Side-chain swaps in a minibinder against a bacterial kinase

The target is a kinase from the Terrabacteria group, possibly a single domain of it.

Target sequence: MNTPKLIIVSGLPGSGKSTVAEGLAKNLSIPVLSVDPIESAILLSGIKRSFETGLAAYEVAEALASEQLKCGLSVIIDAVNPVQEARDMWNNLARKQTVPLIIIECVIDRELHRERLEARVRNMHGIPEVTWEDVENRRKEYAPWKEERFVLDTTNPHEQNMQQALAYIQLKEQAV

Starting binder: MRSRRDLRAMARFYRRVRAAQRRLRRNPARYDPEEFEKQMDLLSLVADVAERMLRRGGIDPAEVLR

Here is the predicted structure of the unmutated complex.
Amino acid sequence: MNTPKLIIVSGLPGSGKSTVAEGLAKNLSIPVLSVDPIESAILLSGIKRSFETGLAAYEVAEALASEQLKCGLSVIIDAVNPVQEARDMWNNLARKQTVPLIIIECVIDRELHRERLEARVRNMHGIPEVTWEDVENRRKEYAPWKEERFVLDTTNPHEQNMQQALAYIQLKEQAV
Amino acid sequence: MRSRRDLRAMARFYRRVRAAQRRLRRNPARYDPEEFEKQMDLLSLVADVAERMLRRGGIDPAEVLR
């Protein structure tokens, strides 16, 4: 019997977090709630982008994740989680639902990060493409993680990243 | 202690959400019924989220709408 779990895949924009989250979703048959597509859907309703539309996207993701966990279903969150307040949202959710919290932080070599970011085109409604300057500014303000987590180096090939991420999740499941 | 500035920004956001709901309700026949329902469902969820954020800050959502 599988206990429902909350899996957080985080990292700076362009760090490979969405690719890792998608791969885990496919391998585990667990849904992904990605904050940026949720914000884009809010913007499609005609609401102008602001700090509050980003915050609302996190809150919507939390509300949806809460409903999945109540139904006994695991969920993956794909989000930057740059500050402790965002991370505390997931800590509190896991605690309230009494489910394991599994955190994977995606990191990447700086030069490869820039190359991947500048080559990336996401075409999300209302969300501009992230520039390297944006990433560097966010890096300066990216809070260190307090929580136990697996630091996944996405400089490595995707297959290796999947093997490592899946192994960590399996380890955390057995420790419960 | 989020500032009074942050709470005013949340109030403006809530008004924008409610304005978007009103826009859709005024002309429902101009939308594909399935798309209209999807948008209204999303806006309801976003409105609920915004109300929770306001209440955490000590603001009654009804007062924001006057």

All structures and binding effects described here come from computation rather than measurement.

The first mutant carries D6F, in binder helix 1, where the aspartate has no steady target contact. It is predicted to bind more weakly than the starting design, which remains the baseline for further swaps. No reliable pose emerges, and the contacts do not explain the loss.

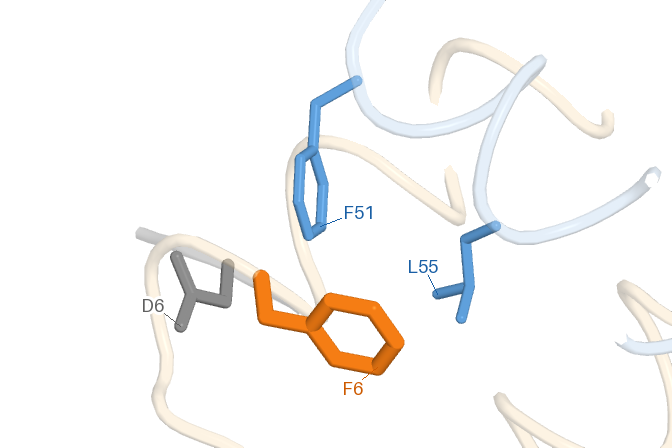
D6F overlaid on the baseline pose near target F51 and L55, with the old side chain gray, the new one orange and target residues blue. Throughout, dashed lines are the polar contacts of just the one model drawn; some don't hold up in repeat predictions, and the text doesn't count them.

F13N and R16D replace a ring resting on target I47, E52, T53 and A56 and an arginine grazing target I47 and K48. Relative to the baseline, the pair makes a poorer predicted binder. Its placement is uncertain. Lost nonpolar packing or a new negative charge near target E52 could be responsible.

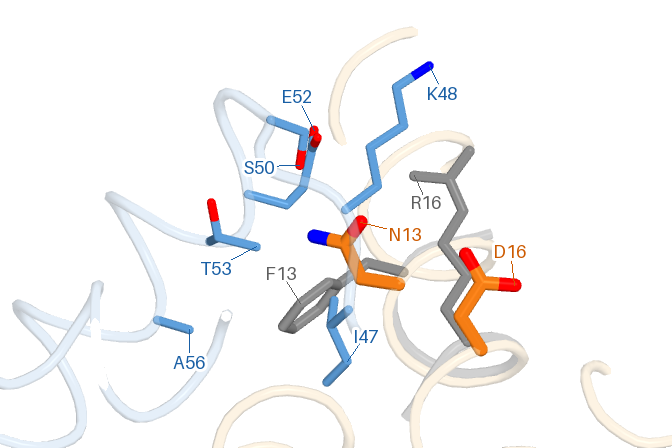
F13N and R16D overlaid on the baseline pose near target I47, K48, E52, T53 and A56.

M10G, V17W and A20M alter helix 1, where M10 brushes target E52 and L55, and V17 and A20 meet target I47. The set is predicted to underperform the baseline. No dependable complex results; glycine may loosen the helix, or the larger side chains may crowd target I47.

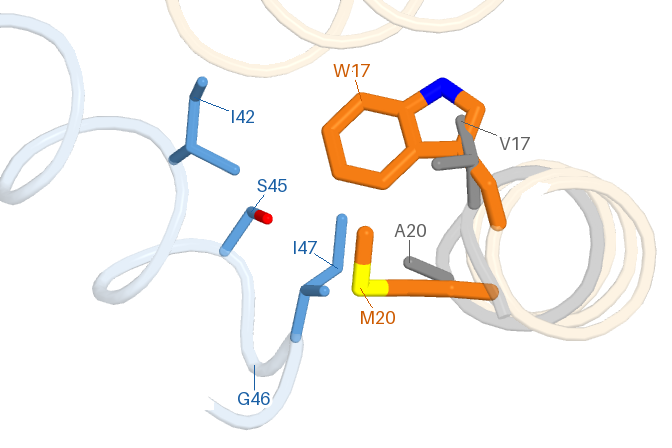
V17W and A20M overlaid on the baseline pose near target I42, S45, G46 and I47.

A9L, R23M and L45I come together. Binder A9 grazes target E52, R23 grazes target S45 and G46, and L45, in helix 2, lies against target V60 and L64. Predicted binding is weaker than the baseline's. The pose is unresolved, and although altered shape may spoil the fit, no single swap can be blamed.

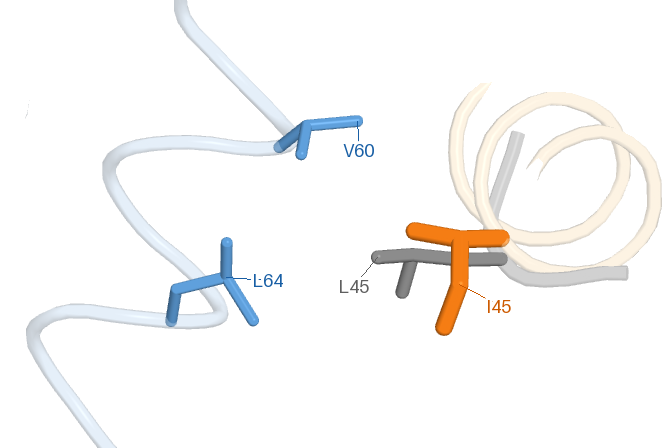
L45I overlaid on the baseline pose near target V60 and L64.

R2K, F13I and Q39E change a loop arginine without a steady partner, the ring on target I47, E52, T53 and A56, and a helix 2 glutamine skimming target L44 and S45. This mutant is predicted to bind far more strongly and becomes the baseline. K2 forms a salt bridge with target E59, I13 keeps the ring's partners, and E39 settles against target L44 and S45, hydrogen bonding to the latter's backbone. Binder R5 and A9 now reach target F51 and D6 meets target L55, while V17 loosens from target I47. The smaller isoleucine may let helix 1 seat better, though its contribution is not isolated.

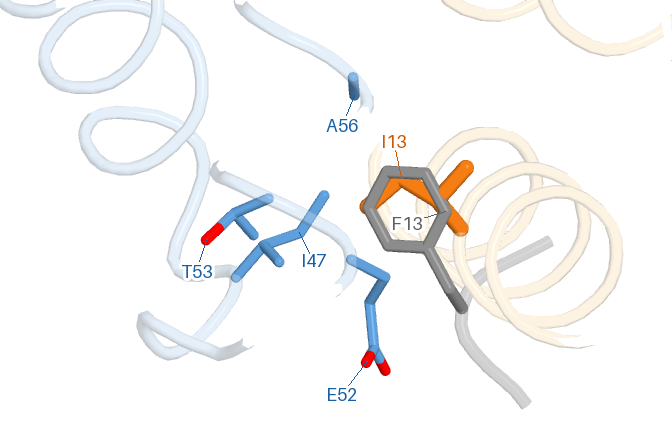
F13I with target I47, E52, T53 and A56.

R5I, D6F and R16S act on helix 1. R5 and D6 rest on target F51 and L55 respectively, while R16 now lies on target I47, hydrogen bonds to target S50 and pairs with target E52. The swaps make a far poorer predicted binder than the baseline, with no trustworthy pose. Serine has neither arginine's reach nor its charge, a plausible cause, though D6F was also unfavorable alone.

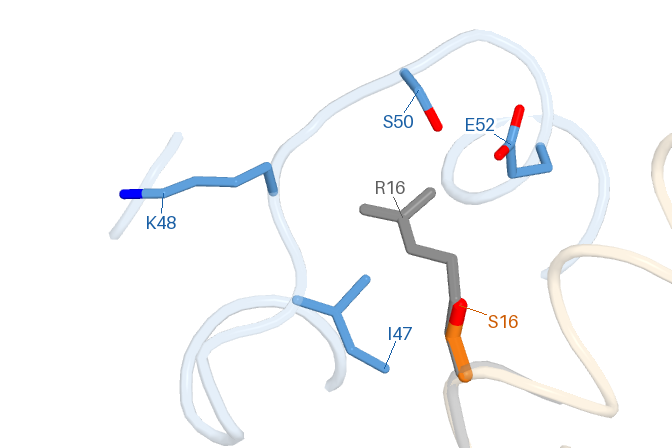
R16S overlaid on the baseline pose near target I47, K48, S50 and E52.

V46Y replaces a helix 2 valine seated on target I42. In the prediction it falls far short of the baseline. The model cannot place it reliably, perhaps because a space suited to valine cannot hold a large ring with a polar tip.

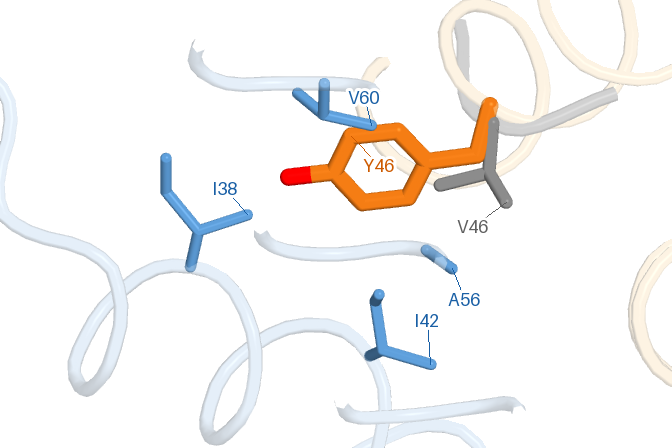
V46Y overlaid on the baseline pose near target I38, I42, A56 and V60.

M53L exchanges the helix 2 methionine lying against target E59. Against the baseline, computed binding is far weaker. No clear pose emerges; the shorter, forked leucine may be unable to extend along the glutamate.

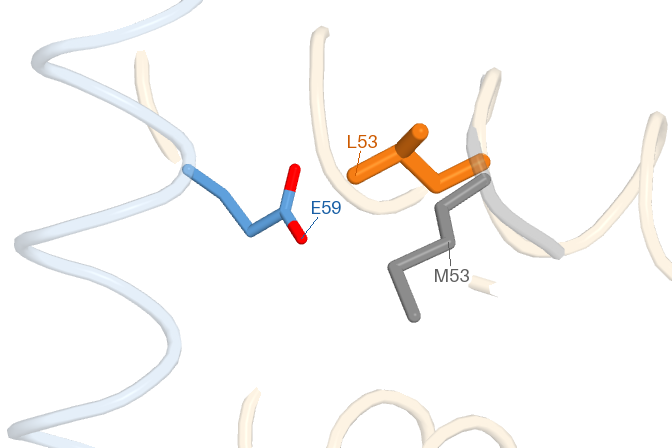
M53L overlaid on the baseline pose near target E59.

L43F changes the helix 2 leucine that touches target S45. This mutant is expected to bind far more weakly than the baseline. Its contacts are uncertain, but a rigid ring may fit badly where the helix approaches so small a target residue.

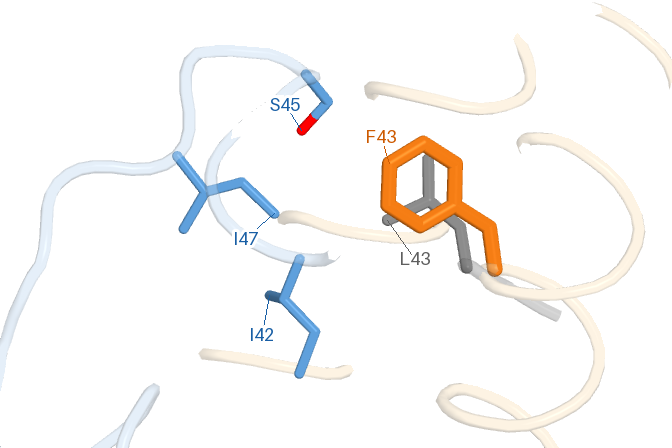
L43F with target I42, S45 and I47.

K2F and E39Q replace the lysine paired with target E59 and the glutamate on target L44 and S45. Relative to the baseline, they yield a far poorer predicted binder without a settled pose. Phenylalanine cannot keep the salt bridge, and glutamine only skimmed its site in the starting design, so either swap could matter.

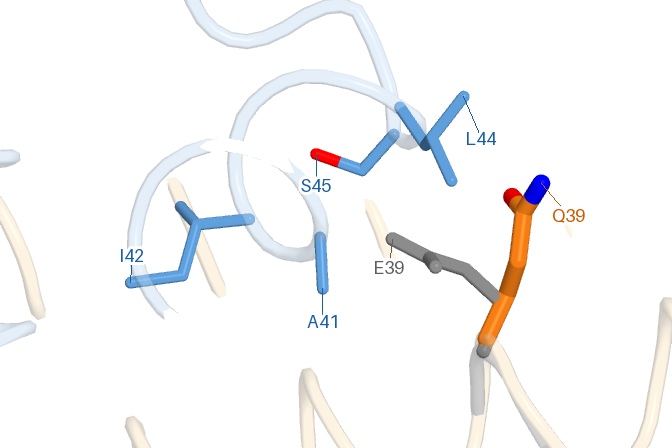
E39Q overlaid on the baseline pose near target A41, I42, L44 and S45.

R5H, V17A and L42Y alter the binder's packing against target F51, its light touch on target I47, and its helix 2 contact with target A41 and I42, respectively. The set is predicted to underperform the baseline by a wide margin. Its position is ill defined. Crowding by tyrosine is one possible cause among the combined changes.

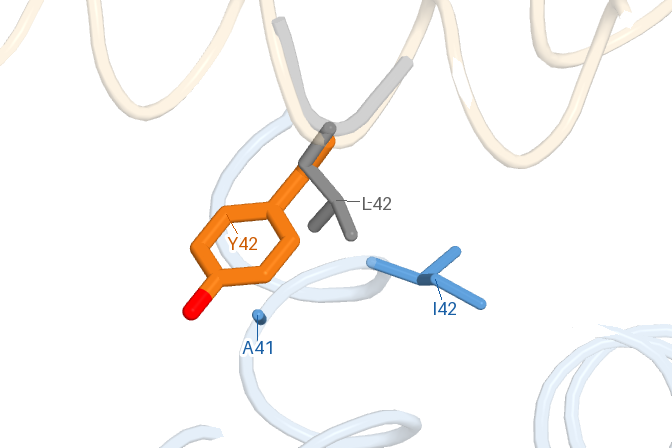
L42Y overlaid on the baseline pose near target A41 and I42.

E39I and L42V change neighbors on helix 2, the glutamate on target L44 and S45 and the leucine on target A41 and I42. Predicted binding is stronger than the baseline's, and both swaps are carried forward. I39 retains the packing without the hydrogen bond to the target S45 backbone, and V42 rests on target A41 alone. That bond appears dispensable; compact nonpolar side chains may fit well and cost less to remove from water.

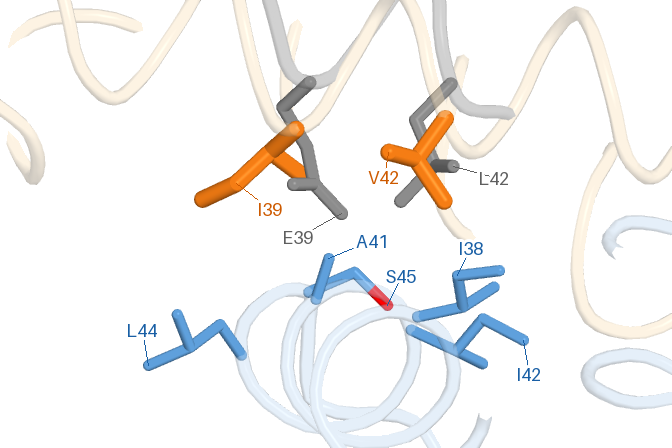
E39I and L42V with target I38, A41, I42, L44 and S45.

M53Y replaces the methionine against target E59. This mutant is predicted to bind more strongly and becomes the baseline. Y53 keeps the same partner, while binder R16 loses its hydrogen bond to target S50. A long, flat side chain may cover the glutamate better than methionine does, with reach that leucine lacks.

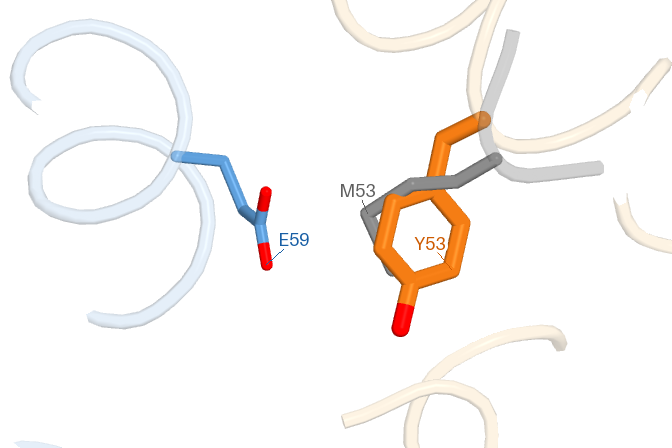
M53Y with target E59.

M10T changes a helix 1 methionine now lying across target L55 and E59. Relative to the baseline, it makes a far poorer predicted binder. No reliable complex forms in the model. Like the glycine tried earlier, threonine is shorter and less suited to a helix, which may explain the loss.

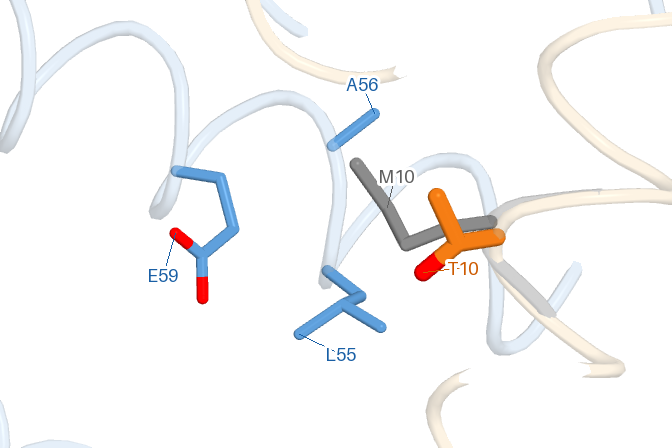
M10T overlaid on the baseline pose near target L55, A56 and E59.

D6Q, A9L and A11V replace the aspartate on target L55, an alanine against target F51 and E52, and an alanine with no steady contact. The set trails the baseline badly in predicted binding, and its pose is uncertain. Leucine may be too large for the close approach at binder position 9, but A9L is never tested alone.

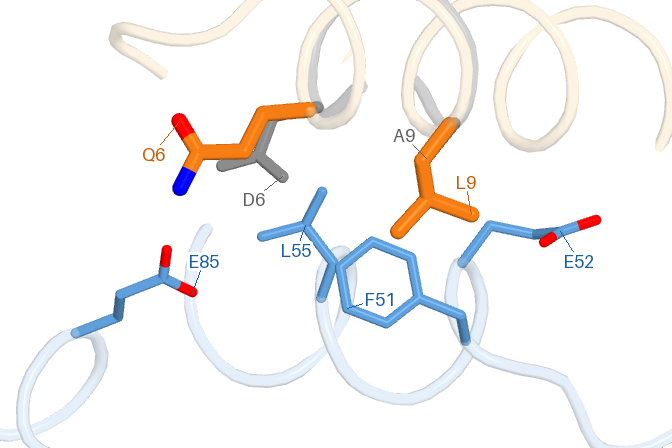
D6Q and A9L overlaid on the baseline pose near target F51, E52, L55 and E85.

D6E, E35V and V46A change the aspartate on target L55, a helix 2 glutamate grazing target L44, and the valine on target I42 and V60. Against the baseline, computed binding is far weaker. E6 and V35 keep their predecessors' contacts, but A46 scarcely reaches its partners. Lost nonpolar packing there is the likeliest reason, though the other swaps may contribute.

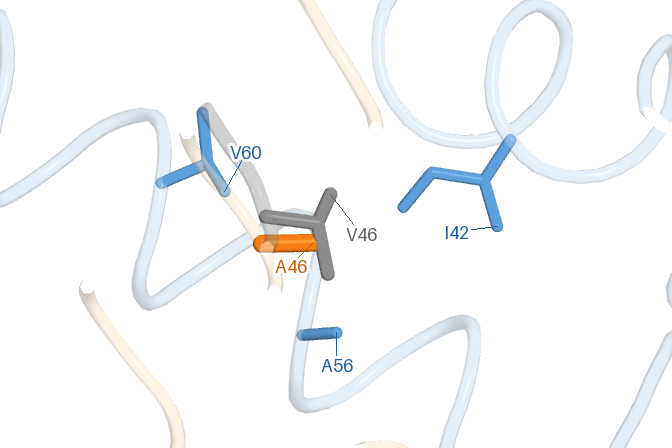
V46A with target I42, A56 and V60.

The best design carries R2K, F13I, Q39I, L42V and M53Y. It is predicted to bind far better than the start, with a confidently modelled interface.

Final binder: MKSRRDLRAMARIYRRVRAAQRRLRRNPARYDPEEFEKIMDVLSLVADVAERYLRRGGIDPAEVLR

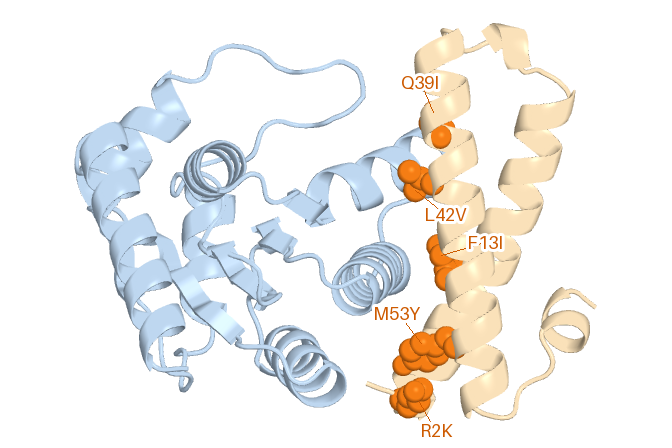
The final complex, with the target pale blue, the binder pale orange and side chains that differ from the start as orange spheres.

The predictions favor two helices presenting closely sized, mostly nonpolar side chains. On helix 1, these are a compact I13 against target I47, E52, T53 and A56, a long M10 across target L55 and E59, and probably a small A9 beside target F51. Binder R5 and D6 cover target F51 and L55, and R12 and R16 supply positive charge to target E52. Binder R23 and Y31 hydrogen bond to the target backbone at S45 and L44.

On helix 2, the predictions favor aliphatic residues at binder positions 39, 42, 43, 45, 46 and 49 over target A41, I42, L44, S45 and V60, with Y53 along target E59. Single swaps argue against phenylalanine at binder positions 6 and 43, threonine at 10, tyrosine at 46 and leucine at 53. Less directly, combined swaps argue against a polar residue at 13, loss of the arginine at 16, bulk at 9 or 42, and alanine at 46.